Designing a nanobody against interferon a3-like

The nanobody in this tutorial covers a largely helical surface of interferon a3-like from Simochromis diagramma. The patch is rich in glutamates, with asparagines, glutamines and arginines among them. Such side chains offer polar tips for hydrogen bonding and carbon stems for packing.

The target sequence is: MPLQDEDKLAFIVQILEEVAALFEEHRSSAPWEENTVENFLNIVNKQAEELRSCIGSHSYTTQKVQRRTEMYFKRLSNEILKKNGYSAEAWETIRNITKDHLSQCGFLVNSLGNAH

The starting nanobody is: QVQLQESGGGLVQPGGSLRLSCAASGFTSHLKNVGWFRQAPGKEREFVAASSSSVGTTNYADSVKGRFTISTDNAKNTVYLQMNSLNSGDTAVYYCAATFRYYELMDLEENYSYWGQGTQVTVSS

Modelled complex:
């Protein structure tokens, strides 16, 4: 079902926050330069803060979606990063998945660059 | 890596005051929710106070409302708990908790990703 405008904004903010948390919590294993990850986190967090200032508190229905979304991102870290030993290939898979999510929210993850 | 370090605990007489501090470090992101929990000997850990920078709200357990105040210094990444009018029921180890995720229910332990090691507060005559 389509979300209301405020619910869409709240969901977008949550996606931004979950992406930031995923990269922050595992950044020491990431293959990119430290300042590349820092720049990406600053961009994502700034956008989340700006959008959050435009919305009020979530409904309890949003809280149920929030928990489901959190579990999805925890599965991404467990099944892709941890299970594959935090390899560069696993991180590239995470980068592509998060790029797709951020593109749906109208954002780009170009600041992370390519790990080689 | 994210680190939370509490300080400011100690021995205090009933009716006295203490100010707890929690220094947070090791991250780029902003903490969305921060809070204090406490655990008395033989009891389960319980919620005390929390603050959300995302929506500018605070929440307090009924047992401390009016006596305790949570605050933050974003420039120092530090969370404070001012505790006034202390009584023997406040004796506990106090834990700082934080997360990069906003949750409306700030009193649930499972909504916090990072925890300090705790600081002892003892209220006795």
């Amino acid at each position: 079902m389509p979300l209301q405008d405020e619910d869409k904004l709240a969901f977008i903010v949550q996606i931004l926050e979950e992406v930031a948390a995923l990269f922050e919590e595992h950044r020491s294993s990431a293959p990119w330069e430290e300042n590349t990850v820092e720049n990406f986190l600053n961009i994502v967090n700034k956008q989340a803060e700006e959008l959050r200032s435009c919305i009020g508190s979530h409904s309890y229905t949003t809280q149920k979606v929030q928990r489901r979304t959190e579990m999805y991102f925890k599965r991404l870290s467990n099944e892709i990063l941890k299970k594959n030993g935090y390899s560069a290939e696993a991180w590239e898979t995470i980068r592509n998945i998060t790029k797709d999510h951020l593109s749906q929210c109208g954002f780009l993850v170009n600041s992370l660059g390519n790990a080689h | 890596q994210v680190q939370l370090q509490e300080s400011g605990g100690g021995l205090v007489q009933p009716g006295g005051s203490l100010r707890l501090s929690c220094a947070a470090s090791g991250f780029t992101s902003h903490l969305k929710n921060v809070g204090w929990f406490r655990q008395a000997p033989g009891k389960e850990r319980e919620f005390v106070a929390a603050s959300s920078s995302s929506v500018g709200t605070t929440n307090y357990a009924d047992s401390v409302k009016g006596r305790f105040t949570i605050s933050t210094d974003n420039a120092k990444n530090t969370v404070y708990l001012q505790m006034n009018s202390l009584n023997s029921g406040d004796t506990a180890v106090y834990y700082c908790a934080a997360t990069f995720r906003y949750y409306e229910l700030m009193d649930l332990e499972e909504n916090y990703s990072y925890w300090g090691q705790g600081t002892q507060v003892t209220v006795s005559s």

Residues are numbered sequentially along each chain, not by an antibody scheme. Every structure here is a computed model, and every binding outcome is a prediction drawn from those models, not a measurement.

At the start, the nanobody meets the target through two loops, CDR1 and CDR3. Each step makes one or two swaps in the running best and is compared with it.

Step 1. Binder F27, in CDR1, rests against target E24, while S113, in CDR3, only grazes target E25. What happens with F27W and S113H together? Prediction: The pair is predicted to stabilize the complex, and both swaps are carried forward. W27 spreads across target E24, R27 and E34, and H113 hydrogen-bonds to target E70. Nearby, binder H30 gains bonds to target N42 and N45, while T28 lets go of target E24, R27 and L41. The larger side chains probably reach more of the surface, though neither can be credited alone.

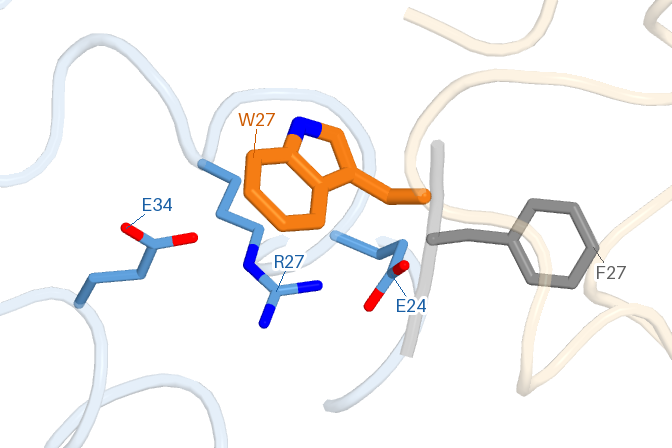
F27W beside target E24, R27 and E34, with the old side chain gray, the new one orange and target residues blue. Here and below, any dashes link polar atoms that lie close in one sampled model; the text goes by what most predictions agree on, which may be fewer bonds.

Step 2. In CDR3, the ring of binder F100 lies against target E24 and E25. What does adding a hydroxyl through F100Y do? Prediction: A more stable complex is predicted, and Y100 joins the running best. It lies against the same glutamates, so the contacts do not explain the gain. A ring with a polar edge may simply suit these charged surroundings better.

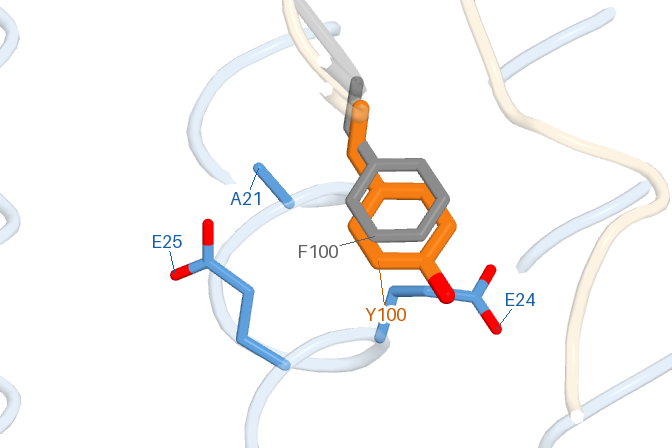
F100Y with target A21, E24 and E25.

Step 3. Binder Y100 now sits on the acidic target pair E24 and E25. How does Y100R, which offers them a positive charge, fare? Prediction: The swap is predicted to destabilize the complex greatly, so tyrosine stays. No reliable binding arrangement emerges, leaving no new contacts to inspect. The site may depend on a flat ring in a way that opposite charge cannot make up for.

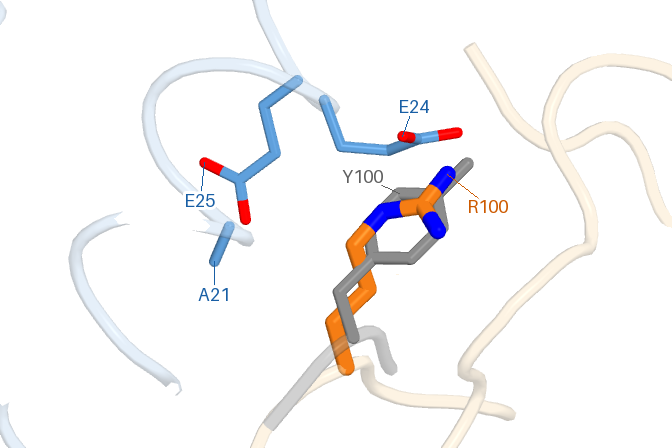
Y100R with target A21, E24 and E25.

Step 4. Binder Y103, also in CDR3, leans on target Q66 and hydrogen-bonds to target E70. What follows when Y103F removes its hydroxyl? Prediction: Strong destabilization is expected, and the swap is dropped. The nanobody can no longer be placed with confidence. Since the hydroxyl is the only difference, its bond to the E70 carboxylate is probably an important anchor.

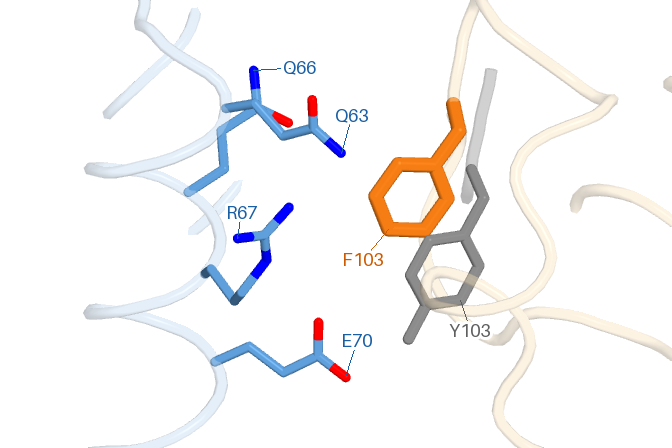
Y103F with target Q63, Q66, R67 and E70.

Step 5. Next door, binder Y102 lays its side chain against target R52 and bonds through its backbone to target Q66. What comes of shrinking it with Y102S? Prediction: This is predicted to stabilize the complex and becomes the running best. S102 hydrogen-bonds to target E17 through both backbone and side chain. Binder Y103 gains a bond to target E18, and binder W27 and E104 pick up target E24 and Y60 respectively, although binder R101 loses its packing on target A21 and E70. A small hydrogen-bond donor seems to let the loop settle against E17.

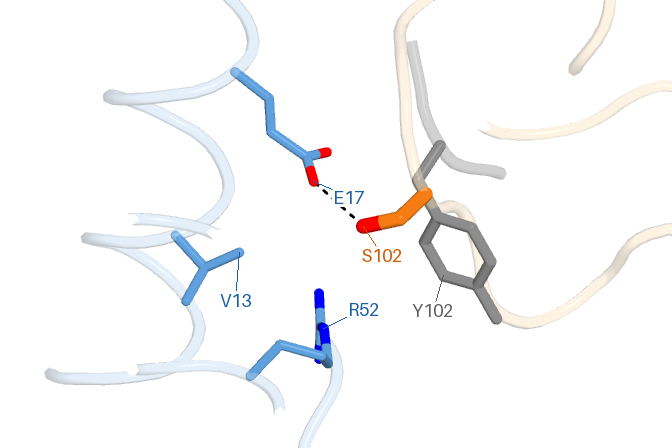
Y102S with target V13, E17 and R52.

Step 6. Binder K32, in CDR1, hydrogen-bonds to target N45, and E104, in CDR3, touches target Y60. How does removing both charges with K32S and E104M play out? Prediction: Together they are predicted to destabilize the complex severely, and neither is kept. The model finds no trustworthy placement. Serine may be too short to reach N45, but the methionine could also be responsible.

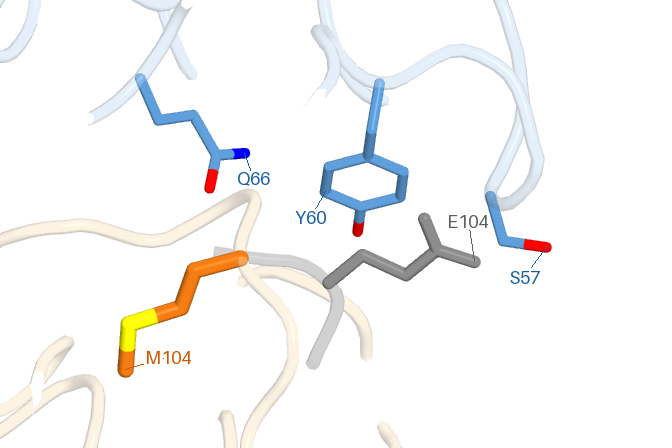
E104M laid onto the earlier design's pose, with target S57, Y60 and Q66.

Step 7. Binder E104 still rests on target Y60, while L108, further along CDR3, just brushes target Q63. What about E104A with L108M? Prediction: Predicted stability is about the same, so the running best stands. A104 keeps the contact with Y60, and M108 settles against Q63. The charge at 104 appears dispensable in this pairing, although a loss at one position could be masking a gain at the other.

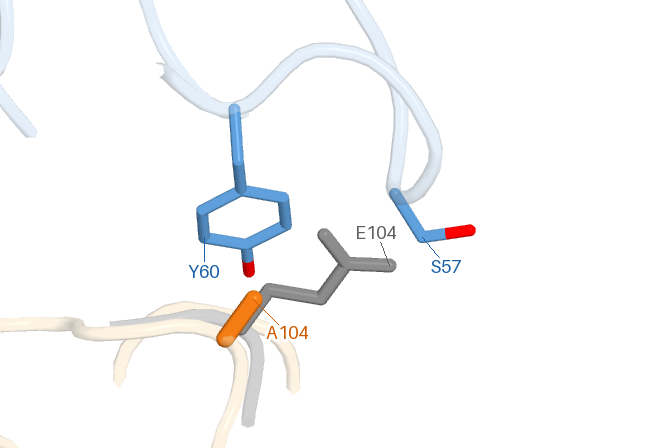
E104A with target S57 and Y60.

Step 8. In CDR1, binder W27 covers target E24 and R27. Binder H30 hydrogen-bonds to target E38, N42 and N45 and also lies against L41. What is the effect of W27F plus H30R? Prediction: The complex is predicted to be much less stable, and both swaps are discarded. Neither new residue holds a lasting contact, and the nanobody shifts. Binder T28 and S29 gain bonds to target R27 and E24, but binder K32, Y100 and Y103 lose contacts with target N45, E25 and E18 respectively. W27, H30 or both probably help to align the whole interface.

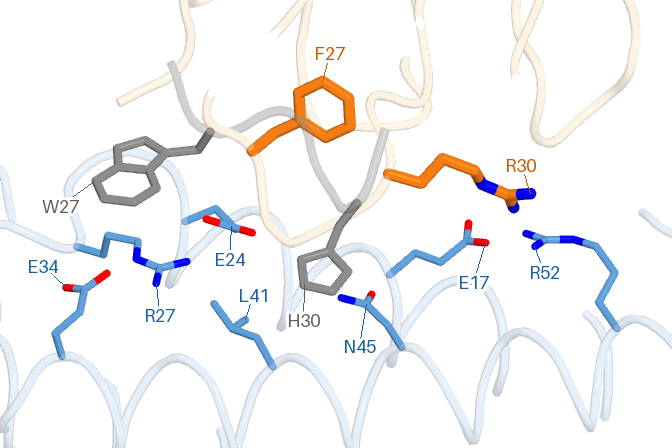
H30R and W27F with target residues including E24, R27, L41 and N45.

Step 9. Binder V55, in CDR2, makes only glancing contact with target R52 and Y60. Does the longer side chain of V55M change anything? Prediction: The swap is predicted to leave stability essentially unchanged and is not adopted. M55 does reach the ring of Y60. The benefit of that contact may be too small to outweigh the cost of holding a flexible side chain still.

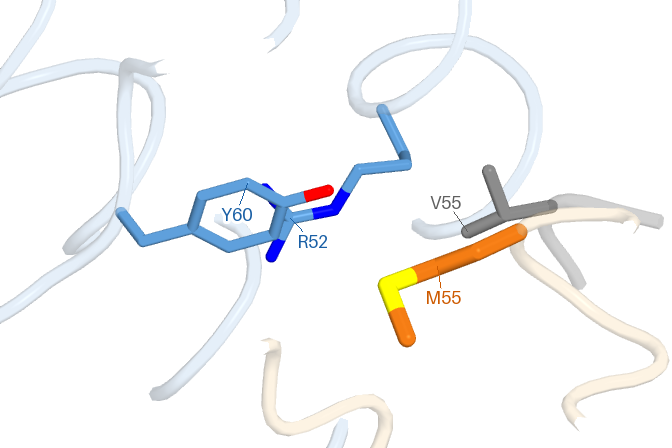
V55M with target R52 and Y60.

Step 10. Binder T57, in CDR2, has no regular partner on the target, whereas Y114, in CDR3, presses against target E25 and hydrogen-bonds to it. Where do T57S and Y114M lead? Prediction: They are predicted to stabilize the complex, and both enter the running best. Neither S57 nor M114 touches the target consistently, and binder N111 loses a bond to target Q63. The contacts do not account for this gain, and the two swaps cannot be separated.

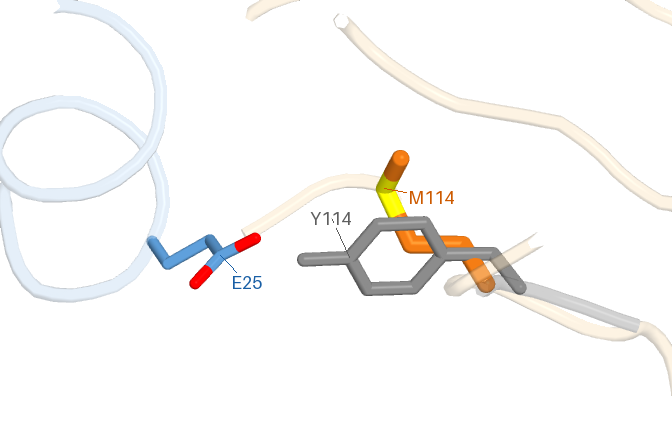
Y114M with target E25.

Step 11. Back in CDR1, binder S29 skims target E38, and K32 bonds to target N45. What if both become hydrophobic, through S29L and K32L? Prediction: Marked destabilization is predicted, with no dependable model of the bound state, and the pair is rejected. Leucine cannot replace the lysine's hydrogen bond, and either leucine may sit poorly on this polar patch.

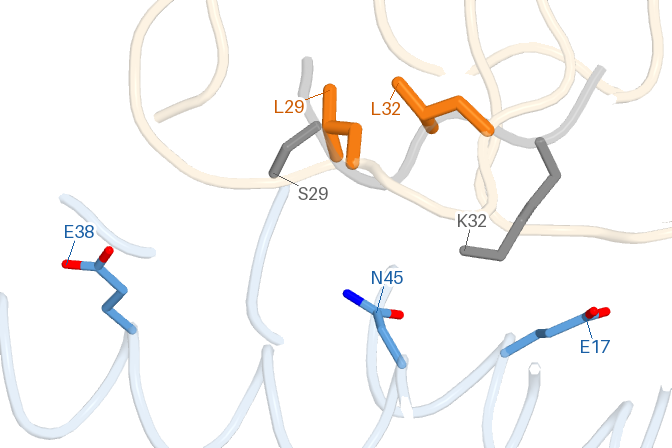
K32L and S29L with target E17, E38 and N45.

Step 12. Binder W27 lies across target E24, R27 and S28, while S102 bonds to target E17. How do W27Q and S102H compare? Prediction: This pair is predicted to destabilize the complex and is left behind. Q27 keeps E24 and R27 but not S28. H102 retains the bonds to E17 and adds contacts with target Q66 and R52, yet binder Y103 loses its bond to target E18 and its packing on E70. The histidine may displace its neighbor, or the missing tryptophan ring may be the cost.

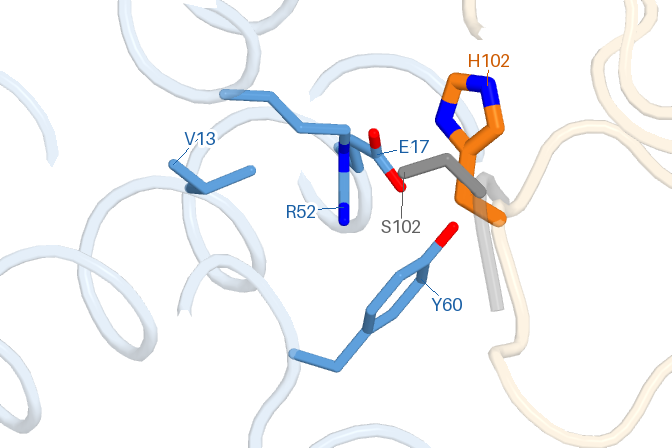
S102H with target V13, E17, R52 and Y60.

Step 13. In the running best, binder Y103 hydrogen-bonds to target E18 and E70 and rests against Q66 and E70. What does Y103E bring? Prediction: A large loss of stability is predicted, so Y103 remains. The variant has no convincing position on the target. Glutamate removes both the ring and the hydroxyl donor, and its negative charge would probably be repelled by the target's carboxylates.

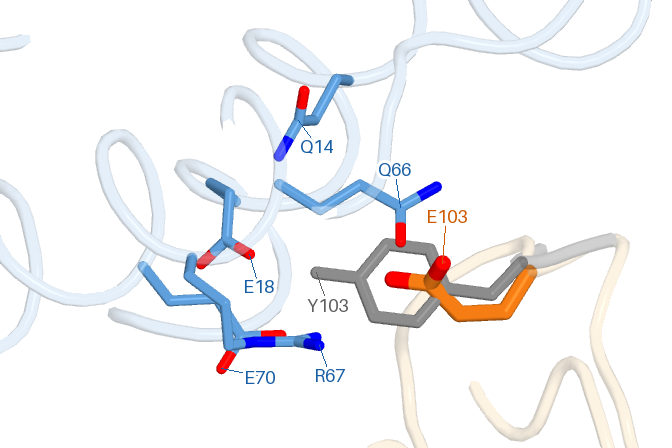
Y103E laid onto the earlier design's pose, with target Q14, E18, Q66, R67 and E70.

Step 14. Binder Y100 covers target A21, E24 and E25. What results from Y100L, which is hydrophobic but not aromatic? Prediction: Leucine is predicted to destabilize the complex sharply and is not retained. Where the nanobody would sit becomes uncertain. A shorter, branched side chain probably cannot cover this stretch of helix as phenylalanine and tyrosine do.

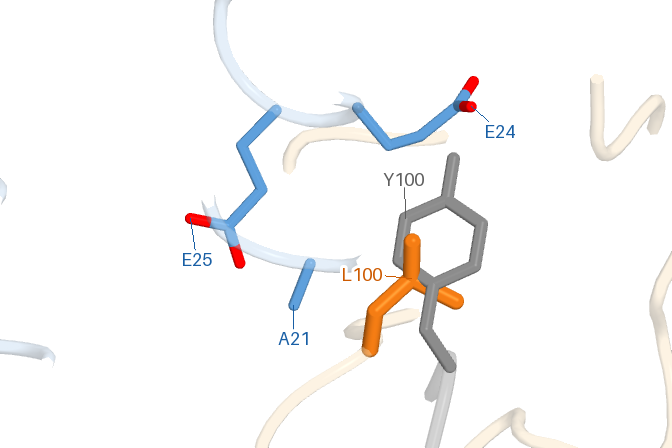
Y100L with target A21, E24 and E25.

Step 15. Binder E104 lies against target Y60. What happens when E104D keeps the charge but shortens the side chain by one carbon? Prediction: The swap is expected to destabilize the complex greatly, and E104 stays. No reliable arrangement is found. Because alanine is tolerated here alongside L108M, lost length alone is an unlikely cause. Aspartate may instead disturb the loop by holding its charge closer to the backbone.

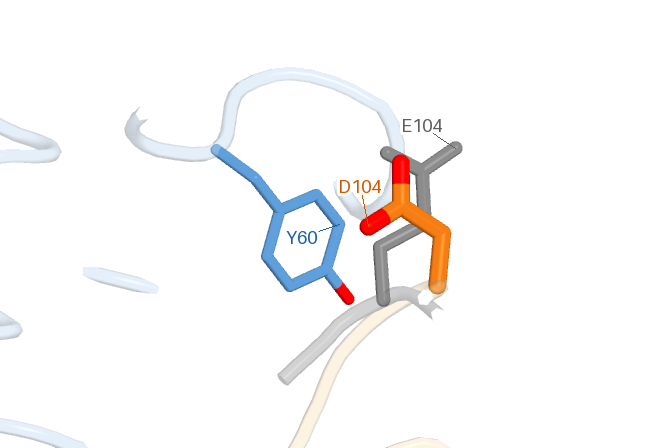
E104D laid onto the earlier design's pose, with target Y60.

Step 16. Binder S102 holds target E17 through both its backbone and its hydroxyl. How does the complex respond to S102G? Prediction: It is predicted to be strongly destabilized, so serine is kept. G102 preserves only the backbone bond. Binder H30 gains contact with target E24, and Y103 with target Q14 and E17, but binder E104 leaves target Y60 and H113 loses its bond to target E70. The missing hydroxyl and a more flexible loop are both plausible causes.

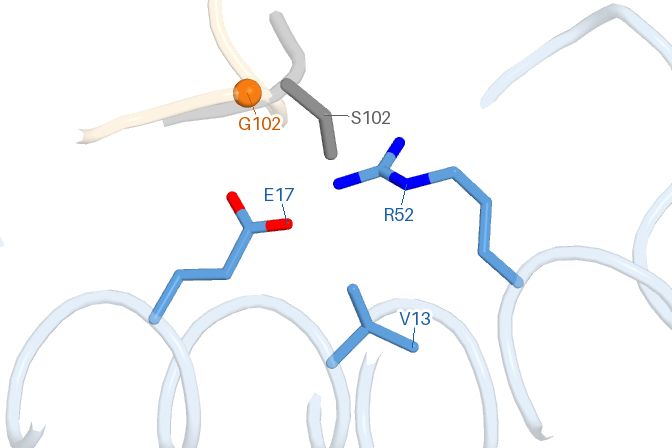
S102G with target V13, E17 and R52.

Step 17. The ring of binder Y100 still spans target A21, E24 and E25. What does the flexible, positively charged side chain of Y100K do there? Prediction: The model predicts severe destabilization, and the running best is unchanged. K100 touches E24 and forms a salt bridge with it, but gives up A21 and E25. Binder W27 loses its packing on target R27, and H30 trades packing on target L41 and N42 for a bond to E49. Taken with arginine and leucine, this suggests that the position needs an aromatic ring.

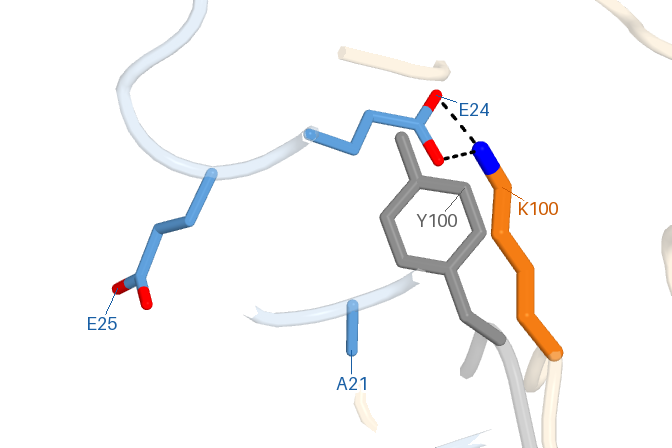
Y100K with target A21, E24 and E25.

Step 18. Binder S29 scarcely meets target E38. What comes of S29R, with its longer reach and positive charge? Prediction: Arginine is predicted to destabilize the complex by a wide margin and is set aside. R29 only grazes target E49 and forms no salt bridge. The contacts leave the size of the loss unexplained, though CDR1 may have trouble accommodating the bulk.

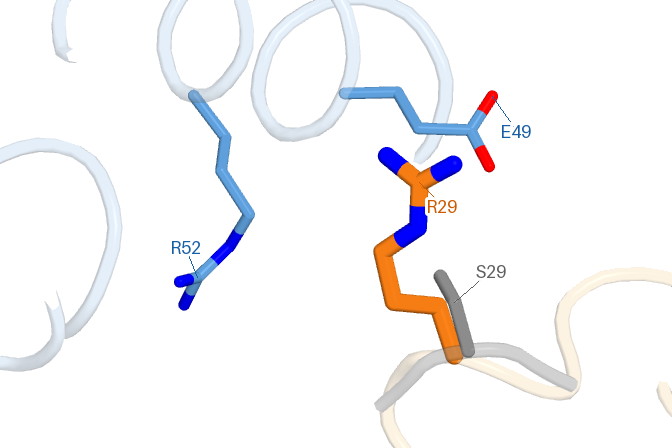
S29R with the old binder laid onto the new pose, beside target E49 and R52.

The best design overall is the one from step 10, which carries F27W, T57S, F100Y, Y102S, S113H and Y114M. It is predicted to form a far more stable complex than the starting nanobody, and its interface is modeled with confidence.

Its sequence is: QVQLQESGGGLVQPGGSLRLSCAASGWTSHLKNVGWFRQAPGKEREFVAASSSSVGSTNYADSVKGRFTISTDNAKNTVYLQMNSLNSGDTAVYYCAATYRSYELMDLEENYHMWGQGTQVTVSS

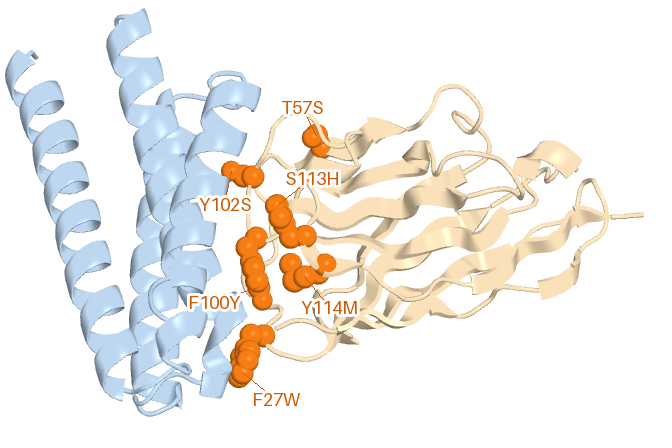
The whole final complex, with the target pale blue, the binder pale orange and the side chains that differ from the start as orange spheres.

For this target, the predictions favor an interface centered on binder positions 100 to 103. Position 100 does best with an aromatic ring, preferably tyrosine, over target A21, E24 and E25. Position 102 favors a small hydroxyl donor for target E17, and position 103 a tyrosine that bonds to target E18 and E70. Binder R101 forms salt bridges with target E18 and E25, though no swap tests its importance.

Around that center, the favored design has a broad tryptophan at 27 over target E24, R27 and S28, with the polar binder residues H30 and K32 bonding to target N42 and N45. Further along CDR3, E104 rests on target Y60, L105 and L108 meet target Q63, and N111 and H113 bond to target R67 and E70. The individual worth of these contacts is less certain, since most of these residues change only in pairs or not at all.

The predictions argue against losing the ring at 100 or the hydroxyls at 102 and 103, and against aspartate at 104 or arginine at 29. Replacing H30 or K32 also looks risky, on the evidence of paired swaps. Although the surface is acidic, none of the added arginines or lysines improves predicted binding, and the models prefer well-fitted rings and well-placed hydrogen-bond donors.